Designing a minibinder against ThiS

The target is the thiamine biosynthesis protein ThiS from Bacillota, or possibly one domain of it.

Target sequence: MKEVNIKLCIPFKSEYTNKNIKFEVESSEEFEKKLIEFFFHNNLKEMIDSKTGFIKNIFAYVCNEKVYHNIKEIKLNNKNDLTIFAYILGG

Starting binder, 89 residues: MIKIRFKGKDFTFRYYRDDDGPGGRTLYILELEFDGRSAGVASDDWDEFTRAMLRQFRRFFSELDEDVDFSEDDIRDLVDAVVREIRRQ

All structures and binding changes here are computer predictions, with no laboratory measurement behind them.

What happens in round 1 when the binder takes Leu27 to Ala and Phe34 to Trp? Leu27 rests against target Tyr87, while Phe34 has no lasting contact. The predicted effect is positive, and this becomes the running best. Ala27 still meets Tyr87, and Trp34 stays off the target. A smaller side chain may let the aromatic ring settle closer, but either replacement could be responsible.

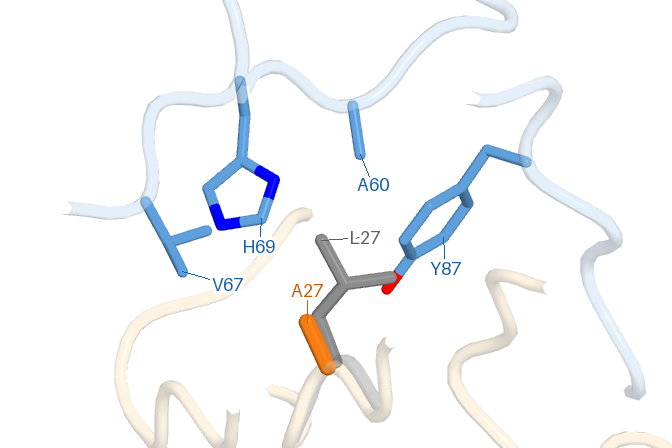
Leu27 to Ala near target Val67, His69 and Tyr87, with the old side chain gray, the new one orange and target residues blue. The close-ups each come from a single predicted structure, whose polar contacts are dashed; the text follows the consensus of the predictions, so the two can differ.

How does the binder fare in round 2 with Asp18 to Ala and Ala42 to Met? Asp18 touches target Val67 and hydrogen-bonds to His69. Ala42 lies against target Tyr87 and pairs backbones with Ile88. Predicted affinity hardly moves, so the running best stands. Met42 spreads over target Phe59, Ala60 and Phe85 through Tyr87, but binder Ile29 loses contacts. Ala18 gives up the His69 bond, which binder Asp20 takes over. Gains and losses may cancel.

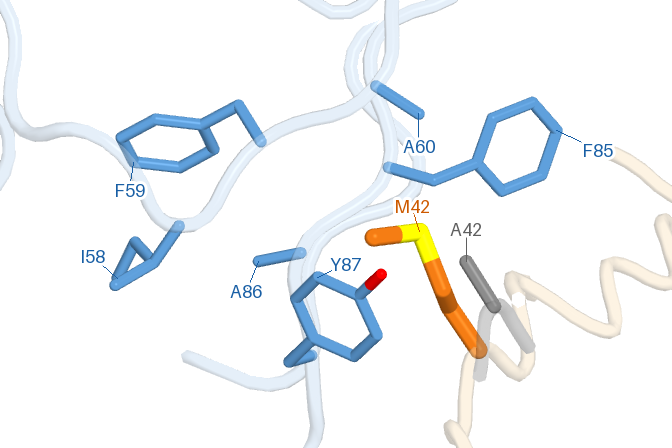
Ala42 to Met near target Phe59, Ala60, Phe85 and Tyr87.

What comes of Leu30 to Val, Asp44 to Asn and Asp77 to Glu in round 3? In the binder, Leu30 grazes target Phe85, Asp44 hydrogen-bonds to the backbone of target Gly90, and Asp77 makes no regular contact. The predicted effect is neutral, and none is kept. Asn44 retains the bond and adds contact with Tyr87, while Val30 and Glu77 behave like their predecessors. The contacts do not explain the lack of gain.

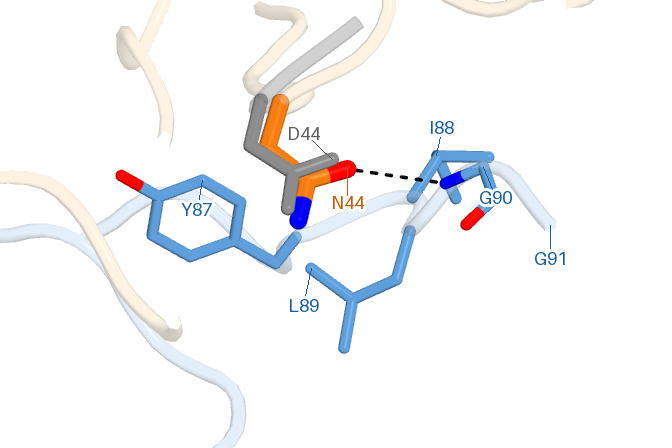
Asp44 to Asn beside target Tyr87 through Gly91.

What does Asp44 to Asn do alone, in round 4? The binder's loop aspartate again starts out bonded to target Gly90. This replacement is expected to enhance affinity and joins the running best. Asn44 leans against target Tyr87, although the Gly90 bond is absent here. A neutral amide is probably easier than a charge to bury beside a ring, a benefit that its companions in round 3 may have masked.

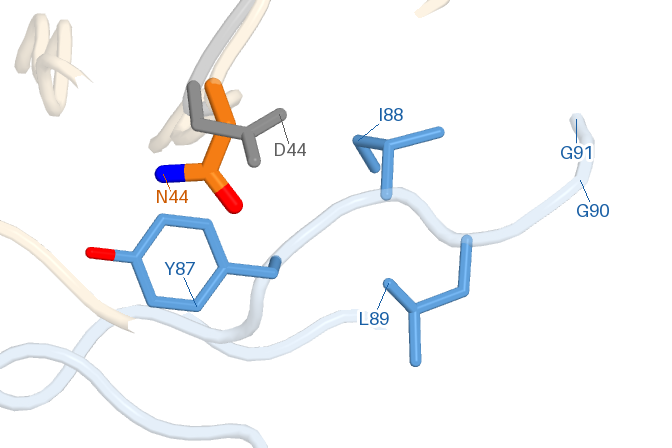
Asp44 to Asn on its own, with target Tyr87, Leu89 and Gly90.

Does Arg37 to Lys matter in round 5? Binder Arg37 only brushes target Asn18. No real change in affinity is predicted, and arginine stays. Lys37 makes fuller contact with Asn18, but the two long, positive side chains seem interchangeable here.

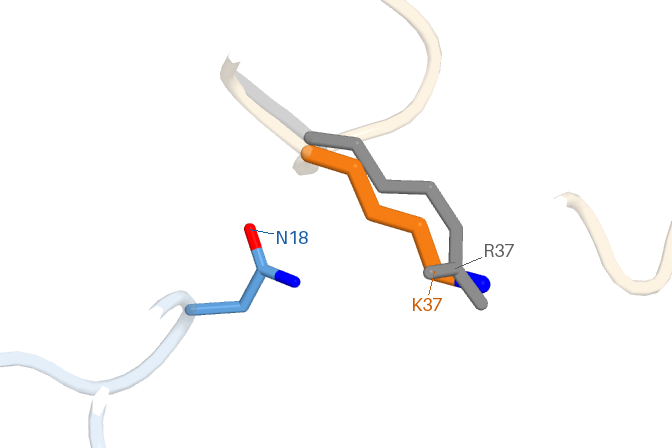
Arg37 to Lys beside target Asn18.

What about Ile29 to Leu in round 6? Binder Ile29 sits on a hydrophobic patch formed by target Ala60, Val62, Val67 and Phe85. Predicted binding is about the same, so isoleucine remains. Leu29 reaches all of these except Val62, and binder Ser38 loses a hydrogen bond to target Lys7. The patch apparently accepts either nonpolar shape.

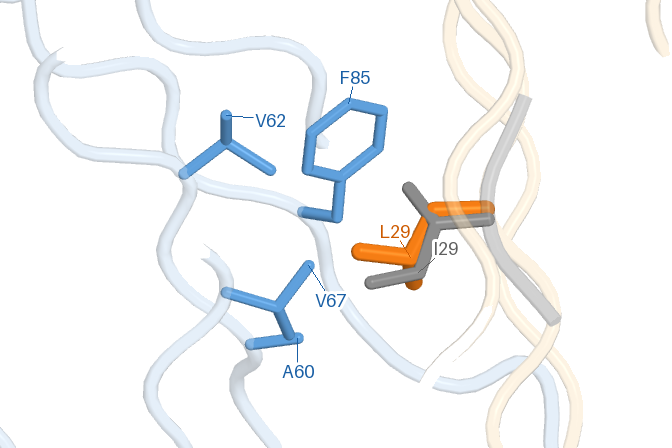
Ile29 to Leu among target Ala60, Val62, Val67 and Phe85.

Where do Tyr16 to Gln and Ala42 to Asn lead in round 7? Binder Tyr16 covers target Val62, Glu65 and Val67 and hydrogen-bonds to Glu65, while binder Ala42 adjoins Tyr87 and pairs with Ile88. The predicted effect is strongly negative, and both are discarded. The binder cannot be placed reliably, so there are no new contacts to read. Polar amides may suit these largely nonpolar sites poorly, though their separate effects are unknown.

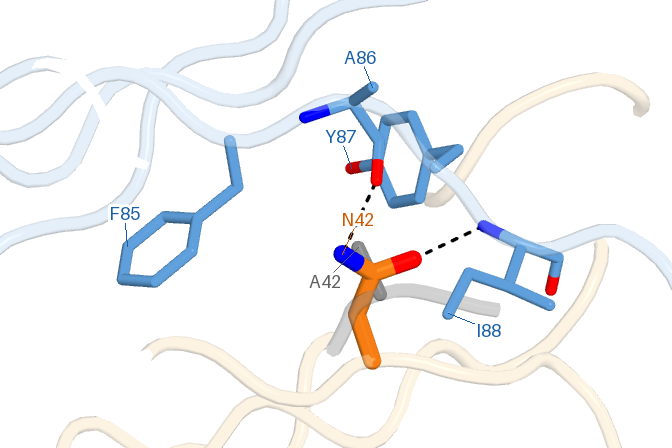
Ala42 to Asn near target Phe85 through Ile88.

How do Glu31 to Ala and Glu48 to Tyr play out in round 8? Binder Glu31 forms a salt bridge with target Lys7 and touches Cys9 and Phe85. Binder Glu48 skims target Ile88 and Gly90. The pair is expected to reduce affinity and is dropped. Tyr48 reaches Leu89 and Gly90, but Ala31 keeps only Phe85, and binder Ser38 also lets go of Lys7. Leaving that lysine without these partners is a plausible cost.

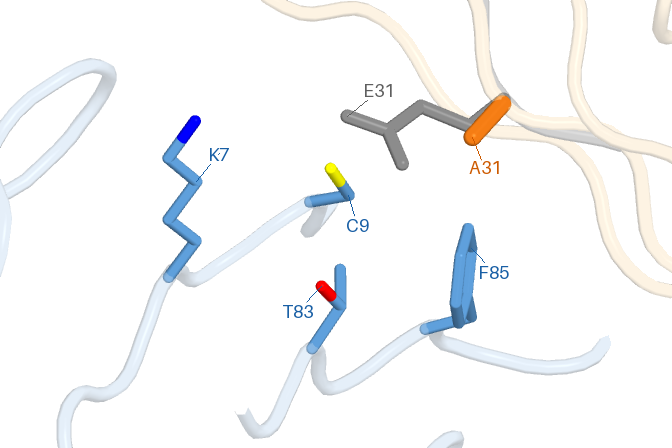
Glu31 to Ala near target Lys7, Cys9 and Phe85.

What follows from Tyr16 to Thr, Asn44 to Gly and Glu48 to Arg in round 9? Binder Tyr16 spans target Val62, Glu65 and Val67, Asn44 meets Tyr87, and Glu48 lightly contacts Ile88 and Gly90. Predicted affinity falls sharply, leaving the running best unchanged. Thr16 retains only Val67, Gly44 scarcely reaches Tyr87, and Arg48 has no stable partner. Losing the tyrosine's ring and hydroxyl could matter, as in round 7, but all three positions give something up.

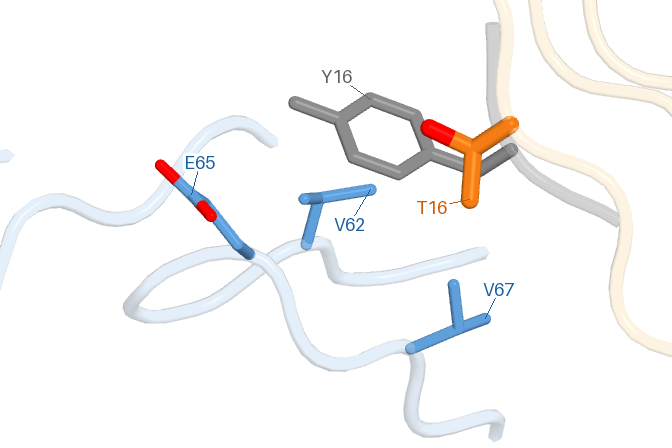
Tyr16 to Thr near target Val62, Glu65 and Val67.

What is the effect of Asp18 to Trp and Ala27 to Tyr in round 10? Binder Asp18 contacts target Val67 and His69, and binder Ala27 abuts Tyr87. Together they are expected to reduce affinity greatly, and neither is kept. No trustworthy arrangement of the complex emerges. Two large rings may crowd the same small region, though one alone might be to blame.

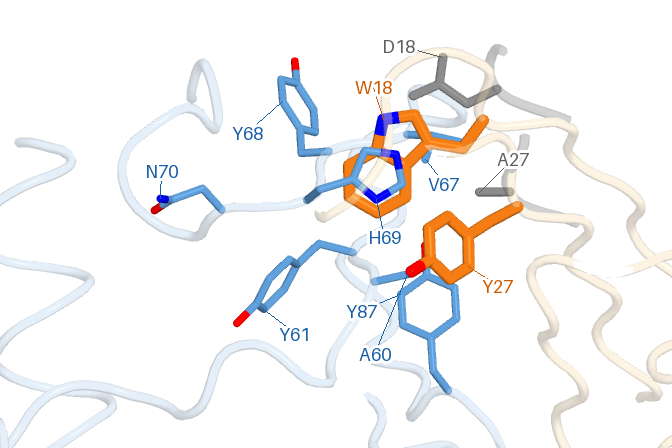
Asp18 to Trp and Ala27 to Tyr, laid onto the earlier design's pose near target Val67, His69 and Tyr87.

How does Ala27 to Glu turn out in round 11? The binder's alanine offers just a methyl group to target Tyr87. The predicted effect is strongly negative, so alanine stays. Glu27 touches target His69 and hydrogen-bonds to Tyr87, yet binder Pro22 and Asn44 both lose that ring, and Ile29 loses target Ala60. A longer, charged side chain seems to disturb more packing than its new bond repays.

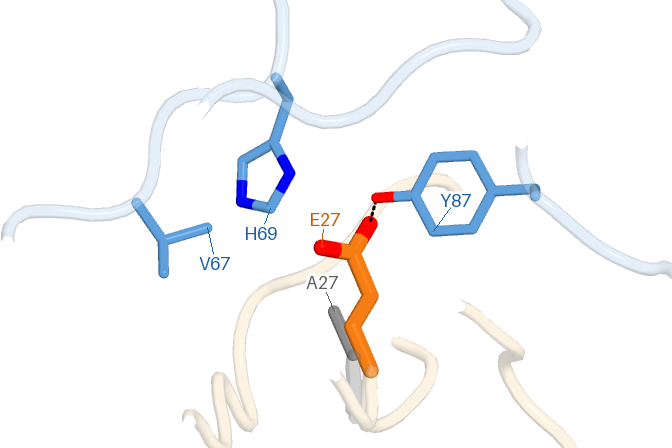
Ala27 to Glu near target Val67, His69 and Tyr87.

What do Arg14 to Lys, Leu30 to Val and Ala52 to Ser bring in round 12? Binder Arg14 has no consistent partner, while Leu30 and Ala52 just graze target Phe85 and Ile88, respectively. The trio is expected to enhance affinity and becomes the running best. Lys14 forms a salt bridge with target Glu65, while Val30 and Ser52 remain marginal. Elsewhere, binder Ser43 regains a hydrogen bond to the Ile88 backbone, Ala42 reaches Phe85, and Asn44 reaches Leu89. The salt bridge may contribute, but it also appeared with Arg14 in rounds 3 and 8 without an overall gain.

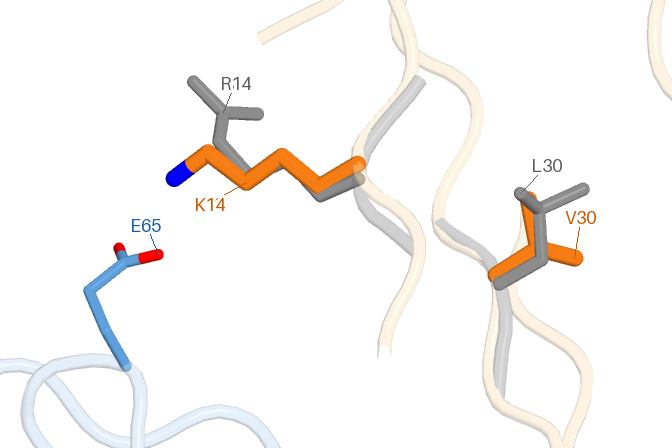
Arg14 to Lys and Leu30 to Val, with target Glu65.

What results from Ser43 to Arg in round 13? Binder Ser43 hydrogen-bonds to the backbone of target Ile88. A large loss of affinity is predicted, and serine is retained. Arg43 only brushes target Ala86 through Ile88. Binder Ala42 loses its backbone pairing, Asn44 leaves Tyr87, and Asp45 leaves Gly90. The small hydroxyl side chain probably helps hold the two strands together in a way bulky arginine cannot.

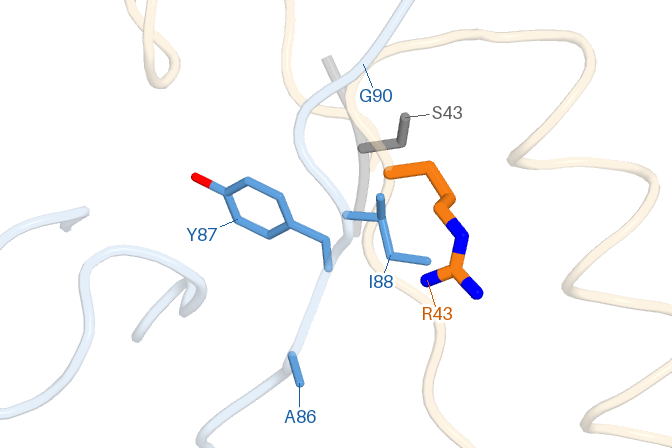
Ser43 to Arg near target Ala86, Tyr87, Ile88 and Gly90.

How does the binder respond to Gly40 to Ile and Ser43 to Val in round 14? Its Gly40 makes slight contact with target Cys9 and Phe85, and its Ser43 bonds to Ile88. The predicted effect is strongly negative, and the pair is set aside. Ile40 fits against Cys9 and Phe85, but Val43 has no hydroxyl for the Ile88 bond. Binder Lys14 and Tyr16 also lose their bonds to target Glu65, while new bonds form elsewhere, suggesting a shifted binder. Either the added bulk or the missing hydroxyl could be the cause.

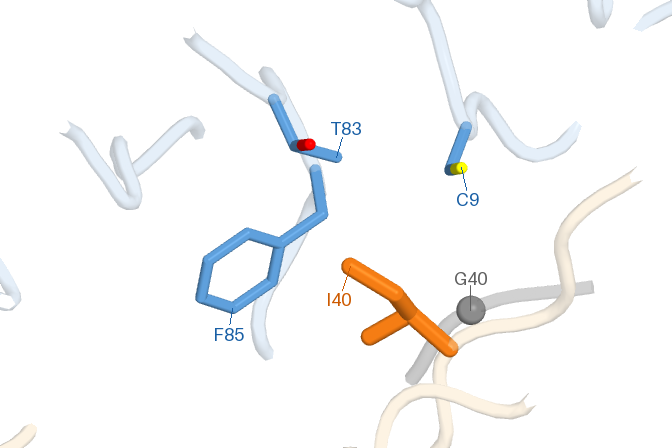
Gly40 to Ile near target Cys9, Thr83 and Phe85.

What does Asp18 to His change in round 15? Binder Asp18 touches target Val67 and hydrogen-bonds to His69. The replacement is expected to reduce affinity, so it is not adopted. His18 preserves both interactions, but binder Pro22 loses His69, Asn44 loses Tyr87, and Arg59 loses target Pro11. Since alanine was tolerated in round 2, alongside Met42, ring bulk seems a likelier problem than lost charge.

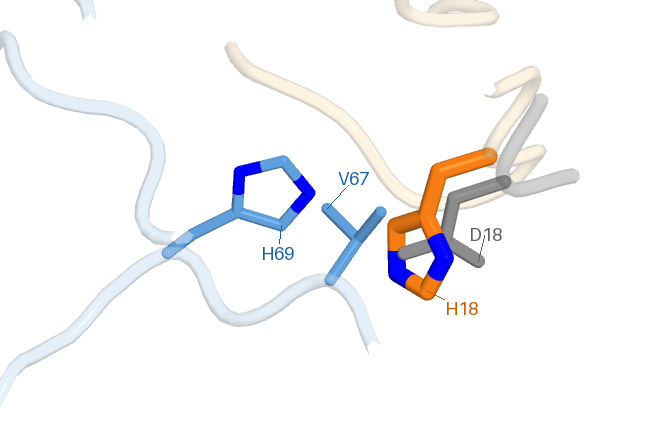
Asp18 to His beside target Val67 and His69.

How does Glu31 to Asn fare in round 16? Binder Glu31 pairs with target Lys7 and lies against Cys9 and Phe85. Predicted affinity drops steeply, and glutamate stays. Asn31 keeps only Phe85, and binder Ser38 again loses its bond to Lys7. This single replacement supports what round 8 suggested: the site seems to need glutamate's charge and reach.

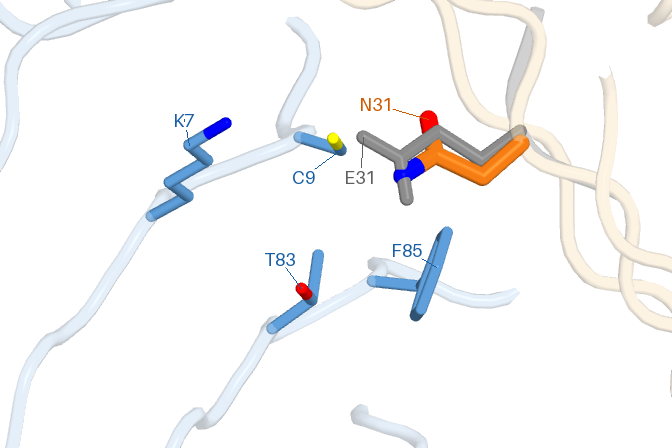
Glu31 to Asn near target Lys7, Cys9 and Phe85.

The best design overall comes from round 12 and carries Arg14 to Lys, Leu27 to Ala, Leu30 to Val, Phe34 to Trp, Asp44 to Asn and Ala52 to Ser. It is predicted to bind far better than the starting design, with a confidently modelled interface.

Final binder: MIKIRFKGKDFTFKYYRDDDGPGGRTAYIVELEWDGRSAGVASNDWDEFTRSMLRQFRRFFSELDEDVDFSEDDIRDLVDAVVREIRRQ

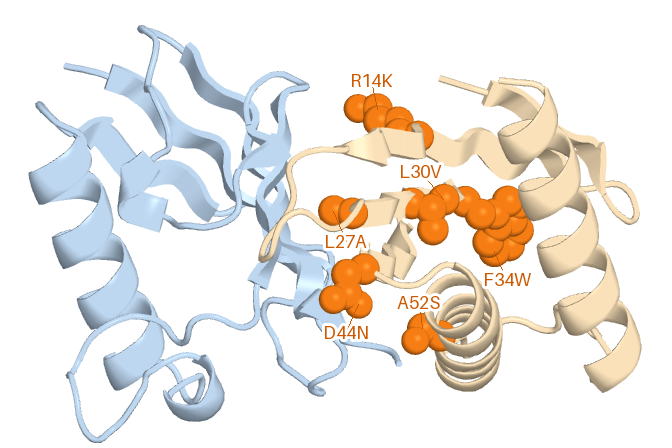
The final complex, with the target pale blue, the binder pale orange and side chains that differ from the start as orange spheres.

The predictions favor a binder that covers the target's Val62, Val67, Phe85 and Tyr87 surface with Tyr16, isoleucine or leucine at 29, and a small residue at 27. Along the target's strand edge, they favor backbone pairing from binder position 42, where alanine suffices, a serine at 43 bonded to target Ile88, and neutral Asn44 beside target Tyr87. Around this core, binder Glu31 meets target Lys7, compact Asp18 meets His69, and Lys14 meets Glu65, though the lysine's own contribution is uncertain.

They disfavor rings at binder position 18, a long charged side chain at 27, and the loss of Ser43 or Glu31. Replacing Tyr16 also looks risky, although it was never changed alone. Extra contacts at one position bring little predicted benefit when they displace those of its neighbors.